# Side-chain changes in a minibinder against RodA

The surface that this binder covered was built mostly from loops, with a few stretches of strand alongside. It mixed prolines and other nonpolar side chains with histidines, small polar residues and charges of both signs. The target was the bacterial rod shape-determining protein RodA, of which the sequence used may be a single domain.

Target sequence: MLNKKFLGAMLSGALVLSYTGAAHAQARVYFVEPKDGATVTSPVHVKFGVDGMSVAPAGTTTAGTGHHHLLIDSKPLPKGTVIPANDTSLHFGKGQTEADVKLPPGDHTLTMQFGDGEHRSYGPEMSSTIKVHVQQ

Starting binder, a helical design of 84 residues: SEEERRMREMWREADEVQEVLMRKELSEEELRRMVAGKPGYAELFLYAYRRAREAGQDREYLRSFERAERRYPRFYREILRRLR

The predicted pose of the binder on its target:
């Protein structure tokens, strides 16, 4: 029957297209706030977005999950690097997607770095860097 | 395992120190006192530095701390001395 062949081909083709289009094209992280180049005051409200992966608390080993780290005046970290936690490398290990961040006046870069449940960088492809000007 | 427990404790203590640092300005002495009661903060820094060095990425790792080190130079110098 010609209908069985067409039905099978359509289902296979749809699954292939859906799989290839959905599987790996759009994983990314970005700042919802502030916008790149913004002038802001301290504390600076930051809000993080992620597409293609899910936010989970630190310690979660489920594939496709991670959590945010914010690197102040620092570049993205190589994949697999343990991301530090200190006053300029902020760890959002409860799965937070926003925070108020104290910054001194002047120009800063903010790098959002996504990390796995063992706190390792997913690499520069899962990071985003913006510039801000912090005024009094 | 015991290593996993120590790792979780280091991160818990580091998160607690970070939470204070996000809310207020500390002197070097205040930071040192807080970390003395939460040694996981310093231990995590050293652990992460050693891992980066093993991967040949120690320069990139230290560069990410330049602002923190300028803010607390004696504190981080004392921690780095523990690598010897």
């Amino acid at each position: 029957m010609l209908n069985k062949k067409f039905l099978g081909a359509m289902l296979s083709g749809a699954l292939v297209l859906s799989y290839t289009g959905a599987a790996h094209a759009q994983a990314r992280v970005y700042f919802v706030e502030p916008k790149d180049g913004a002038t802001v005051t301290s504390p600076v409200h930051v809000k993080f977005g992620v597409d293609g992966m899910s936010v989970a608390p630190a310690g979660t080993t489920t594939a496709g999950t991670g959590h945010h780290h914010l690197l102040i005046d620092s570049k993205p970290l190589p994949k697999g690097t343990v991301i530090p936690a200190n006053d300029t490398s902020l760890h959002f290990g409860k799965g937070q997607t926003e925070a108020d961040v104290k910054l001194p006046p002047g120009d800063h870069t903010l790098t959002m770095q996504f990390g796995d449940g063992e706190h390792r960088s997913y690499g520069p492809e899962m990071s985003s860097t913006i510039k801000v000007h912090v005024q009094q | 395992s015991e290593e996993e427990r120590r790792m979780r404790e280091m991160w818990r203590e580091a998160d607690e120190v970070q939470e204070v640092l996000m809310r207020k300005e500390l002197s070097e002495e205040e930071l040192r006192r807080m970390v003395a009661g939460k040694p996981g903060y310093a231990e995590l820094f050293l652990y992460a530095y050693r891992r980066a060095r093993e991967a040949g990425q120690d320069r990139e790792y230290l560069r990410s701390f330049e602002r923190a080190e300028r803010r607390y130079p004696r504190f981080y110098r004392e921690i780095l001395r523990r690598l010897r």

All structures here were computed, and every verdict on binding came from a prediction about the interface, with nothing measured.

In the starting model, the binder's first helix lay against target Ala85, Leu90 and His91, its third helix met Val82 and Asn86, and its fourth reached Asp73, Ser74, Pro78 and Pro84. Each variant was compared with the baseline, meaning the best design up to that point, and a change was carried forward only if it came out ahead.

1. W11K, in the first helix, made the modelled interaction much weaker. The binder's Trp11 had rested against target His69, Ala85, His91 and His119, and with lysine there the binder could not be placed reliably. A flexible, charged chain was probably a poor substitute for a broad aromatic ring among those histidines.

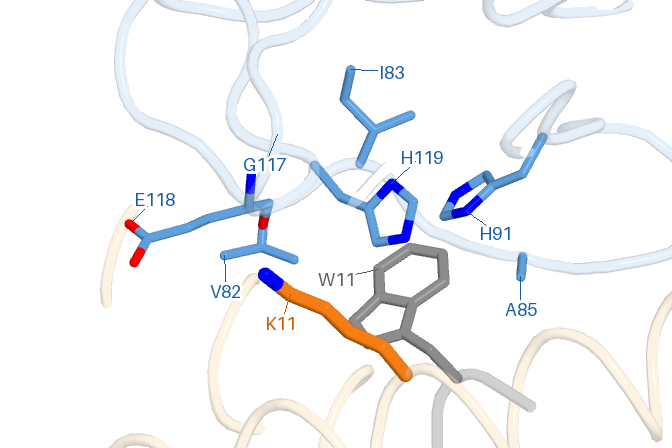
W11K near target Ala85, His91 and His119, with the old side chain in gray, the new one in orange and target residues in blue. Dashes in these pictures mark polar contacts in a single prediction; the description keeps to bonds found in a majority of the models.

2. R67F, in the fourth helix, was predicted to be neutral. Binder Arg67 had touched target Thr88 and formed a salt bridge with Asp73, whereas phenylalanine lay against Ile72, Thr88, Leu103, Pro104 and His108. Hydrogen bonds to target Asp87 and Lys102 appeared elsewhere. The new contacts may simply have offset the lost charge pair, and arginine stayed.

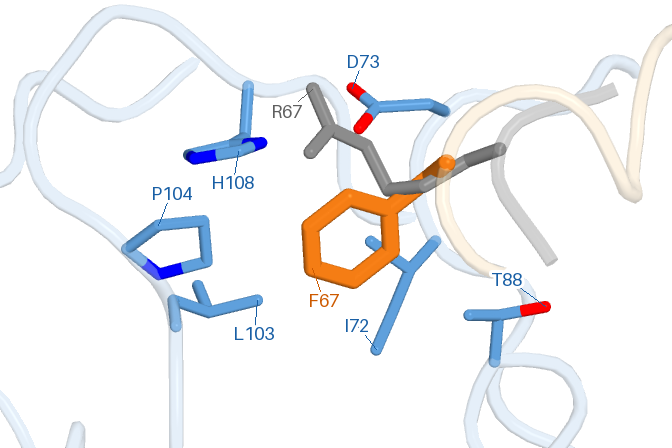
R67F with target Ile72, Asp73, Thr88, Leu103, Pro104 and His108.

3. R67H came out about level with the baseline in the prediction. Histidine gave up the salt bridge but stayed against target Asp73 and hydrogen-bonded to its backbone. Elsewhere, packing was gained around target Leu77, Pro84 and Ser89, while a contact with His69 and a hydrogen bond to Thr81 were lost. The salt bridge again looked replaceable.

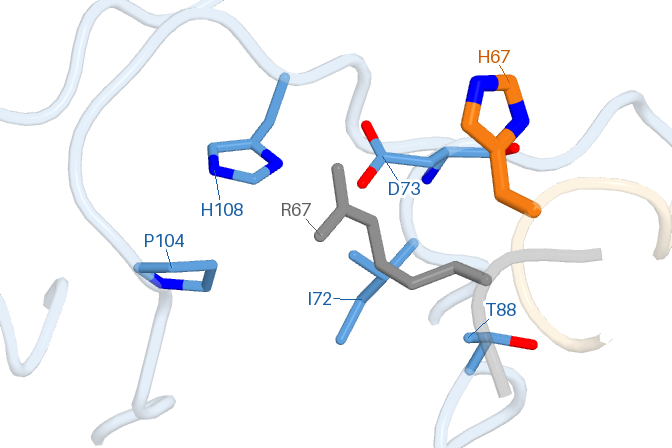
R67H beside target Ile72, Asp73 and Thr88.

4. A14D, in the first helix, was expected to hurt badly. Binder Ala14 had only grazed target Ala85, yet the aspartate variant yielded no trustworthy complex. The likely reason was that a larger, charged group had little room and little access to water so close to the target's loop.

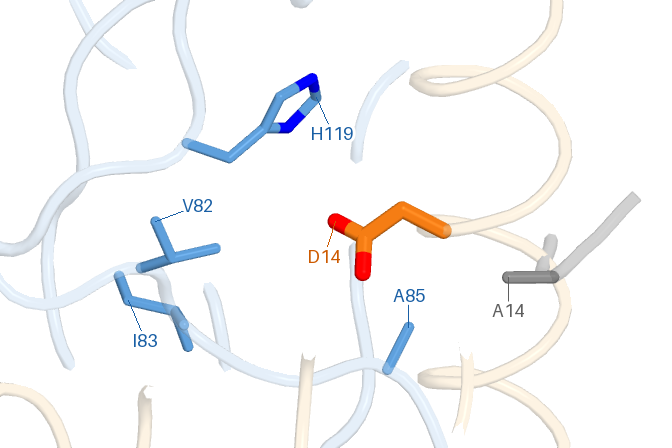
A14D overlaid on the earlier design's pose, with target Val82, Ile83, Ala85 and His119.

5. Y41N, in the third helix, fell far behind in the prediction. Binder Tyr41 had leaned on target Asn86, and its replacement left the binding arrangement uncertain. Asparagine is much shorter and presumably could not supply the flat surface that the ring had offered this loop.

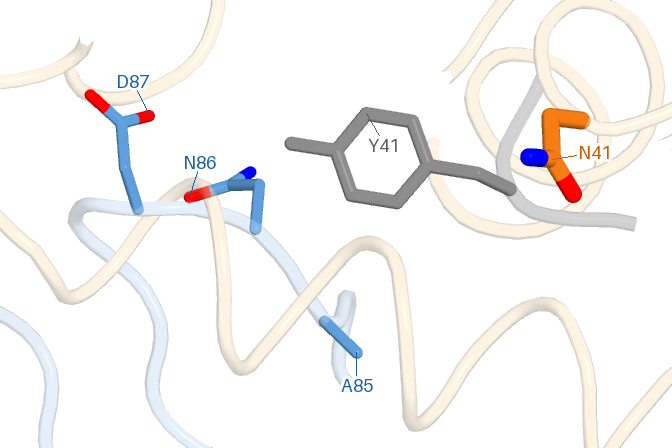
Y41N set on the earlier design's pose, next to target Ala85, Asn86 and Asp87.

6. Q18M, in the first helix, was predicted to be strongly deleterious. Binder Gln18 had lain against target Leu90 and His91 and hydrogen-bonded to the His91 backbone. With methionine, no dependable placement emerged. The two side chains are similar in length, but methionine has no amide, which suggested that the bond to the target's strand mattered.

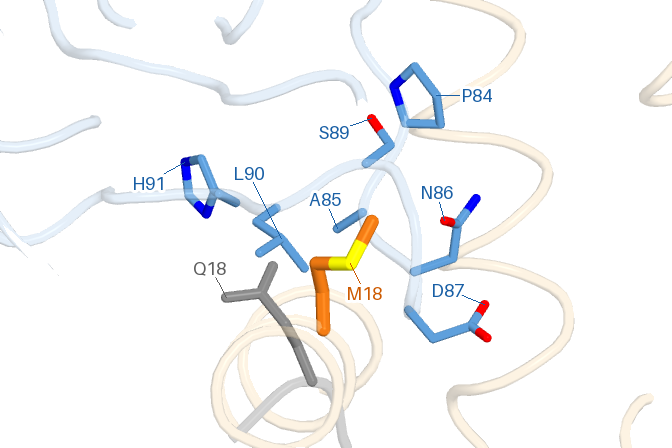
Q18M superimposed on the earlier design's pose, with target Ser89, Leu90 and His91.

7. W11S weakened the modelled interaction. Serine hydrogen-bonded to target His119 but gave up the tryptophan's packing among the histidines and Ala85. Binder Glu4 picked up contact with target Thr61, while binder Glu3 came near the like-charged target Glu118 and binder Ser64 lost its bond to target Ser74. Together with W11K, this pointed to a need for the large ring.

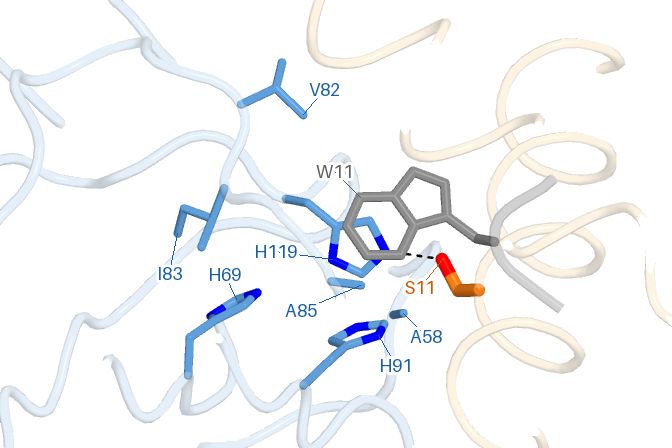
W11S among target His69, Ala85, His91 and His119.

8. R67N left predicted binding about the same. Asparagine kept the contact with target Thr88 and replaced the salt bridge with hydrogen bonds to the backbone of Ile72 and Asp73. Position 67 seemed tolerant because quite different side chains could each find a partner nearby.

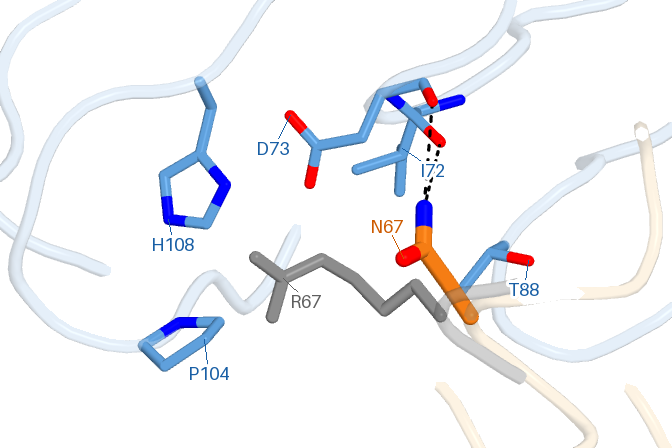
R67N alongside target Ile72, Asp73 and Thr88.

9. R51F, in the third helix, came out far behind in the prediction. Binder Arg51 had made no consistent contact with the target, yet the phenylalanine variant could not be positioned with any certainty. The contacts did not explain this result.

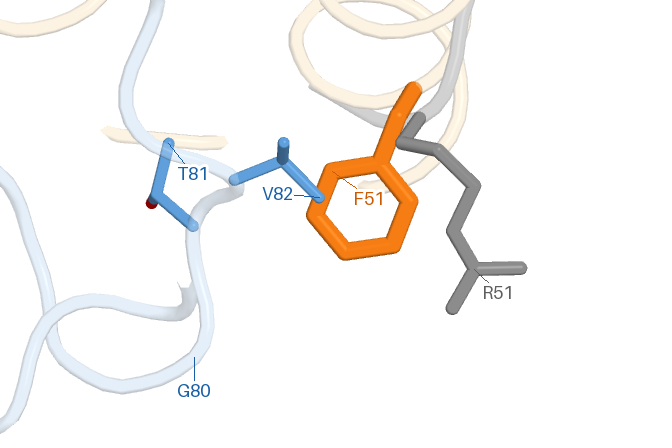
R51F laid over the earlier design's pose, near target Gly80, Thr81 and Val82.

10. Q57S, in the fourth helix, was expected to hurt a great deal. Binder Gln57 had rested on target Pro78 and hydrogen-bonded to Thr81, and the variant gave no reliable complex. Serine can also form hydrogen bonds, but it was probably too short to reach this loop.

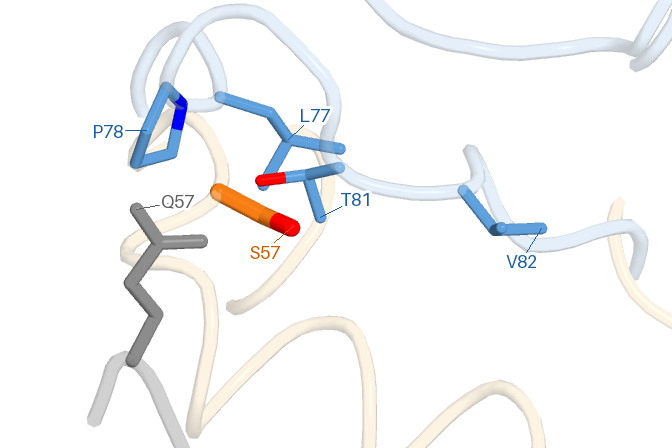
Q57S on the earlier design's pose, with target Leu77, Pro78, Thr81 and Val82.

11. S64N, also in the fourth helix, made the modelled interaction stronger. The binder's backbone at this position kept its hydrogen bond to target Ser74. The asparagine added packing against target Ser74 and Leu77 and a hydrogen bond to the backbone of Lys75, so its longer reach apparently closed a gap that serine had left. S64N became part of the baseline.

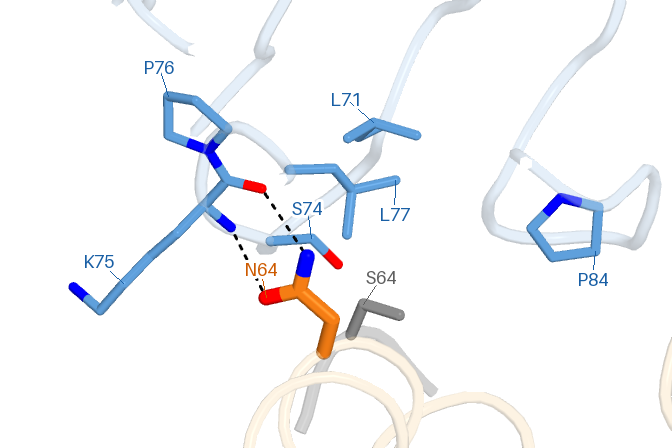
S64N facing target Ser74, Lys75, Pro76 and Leu77.

12. K24L, in the loop after the first helix, was predicted to be highly deleterious relative to the new baseline. Binder Lys24 had only brushed target Lys102, and with leucine the model found no convincing placement. So slight a contact did not account for the loss, though a nonpolar side chain may have suited this loop poorly.

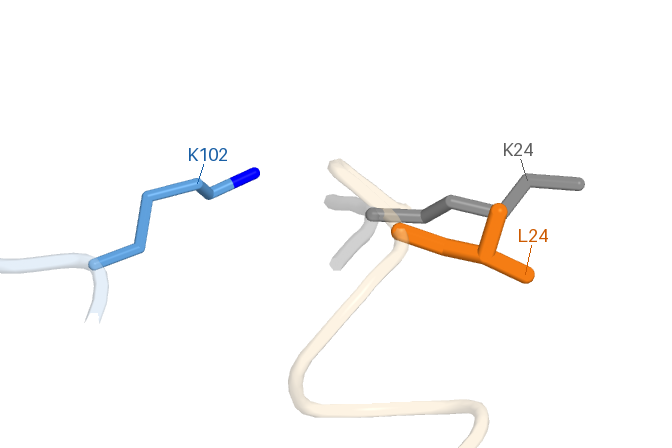
K24L overlaid on the earlier design's pose, beside target Lys102.

13. D15Q, in the first helix, came out behind in the prediction. Glutamine hydrogen-bonded to target His91 as aspartate had, but the distant bond between binder Gln57 and target Thr81 disappeared. A carboxylate may have been the better partner for the histidine, or the longer side chain may have nudged the binder out of position.

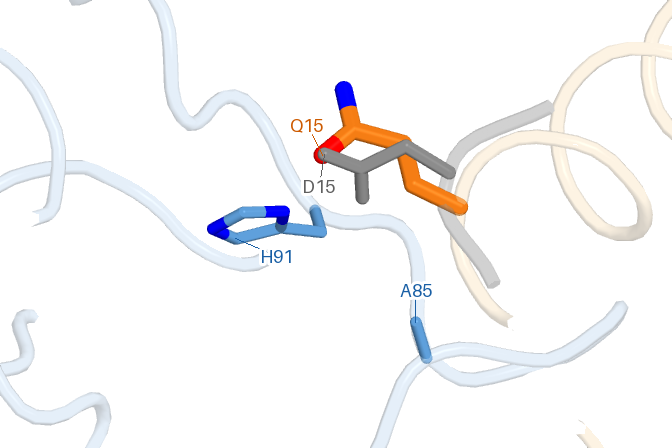
D15Q with target Ala85 and His91.

14. With Y47R, in the third helix, the modelled interaction got much weaker. Binder Tyr47 had sat against target Val82, whereas arginine found no lasting partner. A valine side chain offers only a nonpolar surface, which an aromatic ring probably covered better than a mobile, charged chain could.

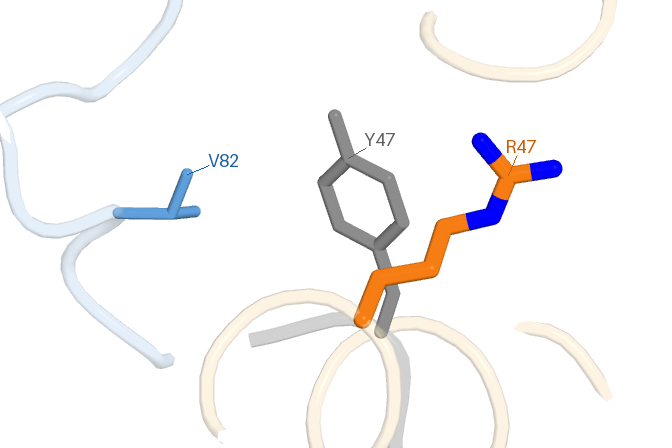
Y47R next to target Val82.

15. F45M, in the third helix, was predicted to be beneficial. Binder Phe45 had lacked a persistent target contact, but methionine settled against target Asn86, perhaps because it could bend where a rigid ring could not. Binder Tyr76 also engaged target Asn86 and Asp87. In exchange, binder Met22 left target Leu90, and binder Arg71 lost a salt bridge to target Asp87. The baseline became F45M+S64N.

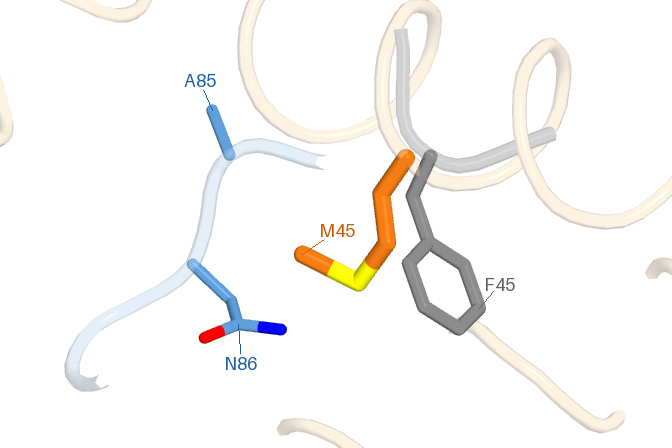
F45M beside target Ala85 and Asn86.

16. M7E, early in the first helix, was expected to help. Binder Met7 had made no regular contact, while glutamate came just within reach of target Glu118 and Arg120. Attraction to that arginine was a possible cause, but the contact was faint and the neighboring glutamate would oppose it. Elsewhere, binder Glu69 met target Pro104, binder Arg67 moved against the like-charged target Lys75, and binder Tyr76 lost part of its new hold. The change was kept, giving M7E+F45M+S64N.

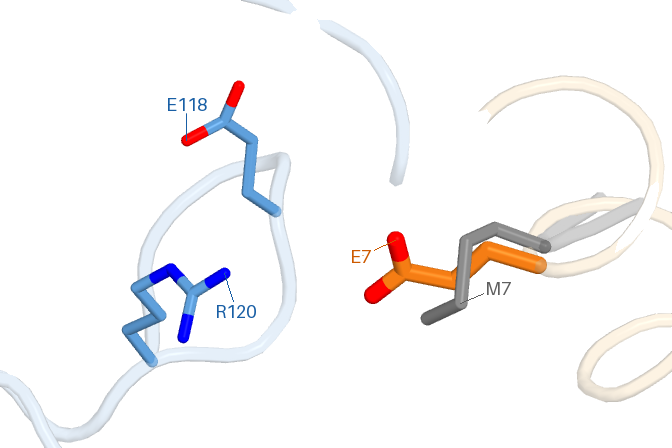
M7E near target Glu118 and Arg120.

17. N64T put the variant far behind that baseline in the prediction. Binder Asn64 had touched target Ser74 and bonded to the Lys75 backbone, whereas threonine lay against Pro84 instead. Binder Tyr47 and Ala48 also lost their respective contacts with target Val82 and Pro84. Gains elsewhere, including a restored salt bridge to target Asp73, did not compensate. Like serine, threonine was probably too short to reach the Lys75 backbone.

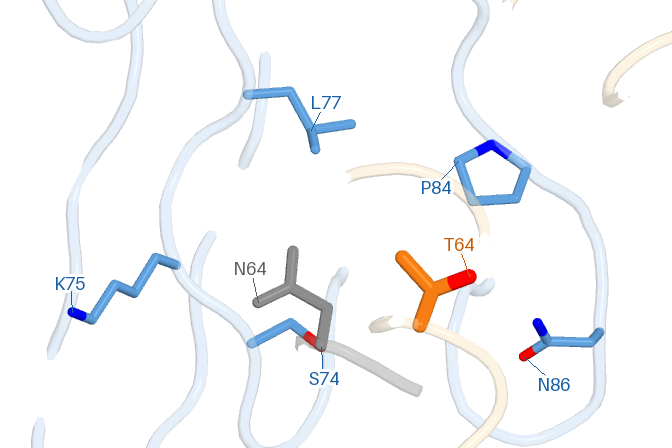
N64T with target Ser74, Lys75, Leu77 and Pro84.

18. R23W, at the end of the first helix, sharply weakened the modelled interaction. Binder Arg23 had made only glancing contact with target Lys102, and the tryptophan variant had no well-defined place on the target. The contacts gave no clear reason, although K24L next door had also traded a positive charge for a hydrophobic group and fared similarly.

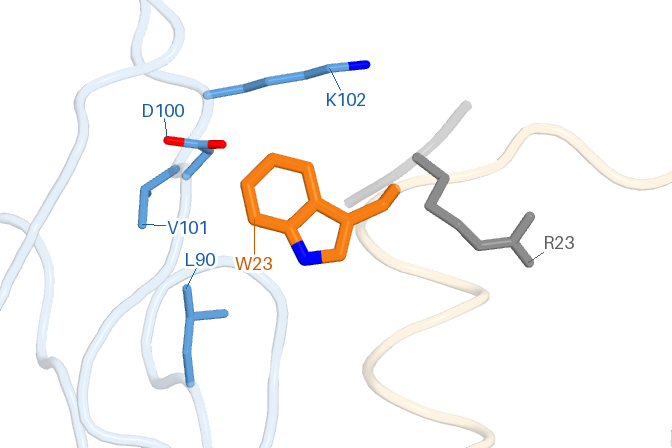
R23W near target Leu90, Asp100, Val101 and Lys102.

19. Q18M, now made on the M7E+F45M+S64N baseline, was again expected to hurt severely. Binder Gln18 had still held target Leu90 and His91, including the hydrogen bond to the His91 backbone, and methionine once more left the complex unresolved. The gains at other positions had apparently not made this amide dispensable.

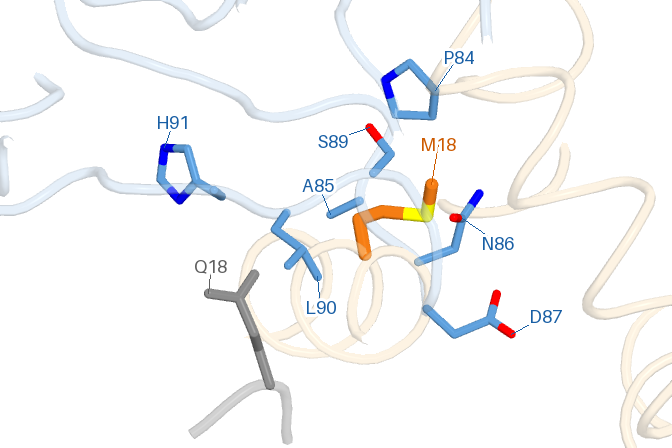
Q18M placed on the earlier design's pose, alongside target Ser89, Leu90 and His91.

The best design overall was M7E+F45M+S64N. It came out far ahead of the starting binder in the prediction, and its interface was modelled with confidence.

Final sequence: SEEERREREMWREADEVQEVLMRKELSEEELRRMVAGKPGYAELMLYAYRRAREAGQDREYLRNFERAERRYPRFYREILRRLR

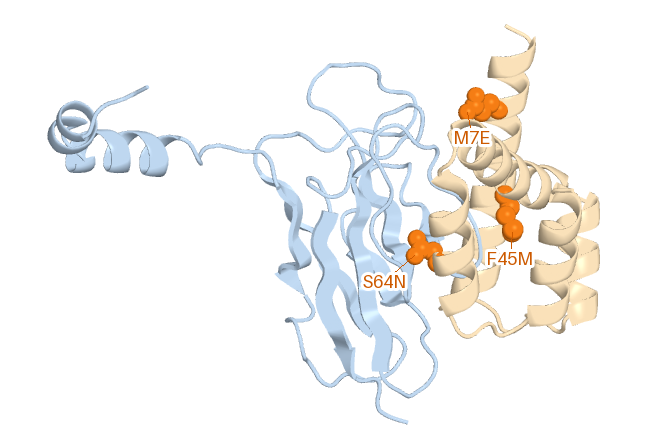
The whole final complex, with the target in pale blue, the binder in pale orange and the side chains changed by M7E+F45M+S64N as orange spheres.

The predictions favored a binder that covered the target's loop from Val82 to Asn86 and made hydrogen bonds to the backbone on either side of it. On the binder's first helix, that meant a large aromatic Trp11 among the target's histidines, a small Ala14 beside target Ala85, an acidic Asp15 at target His91, and the Gln18 amide at the backbone of that same residue. Glutamate was preferred to methionine at position 7, near target Arg120.

On the binder's third helix, the models favored Tyr41 and a flexible Met45 against target Asn86, with Tyr47 over target Val82. On the fourth, they favored amides with enough reach: Gln57 toward target Pro78 and Asn64 toward the backbone of target Lys75. Binder position 67 was the permissive one, accepting phenylalanine, histidine or asparagine with little predicted effect.

The changes to avoid, according to the predictions, were replacing the aromatics at binder positions 11, 41 and 47 with charged or small polar residues, putting aspartate at position 14, and removing the amides at 18, 57 or 64. Hydrophobic replacements for binder Arg23, Lys24 and Arg51 were also strongly disfavored, even though those residues had shown little or no contact with the target when they were changed.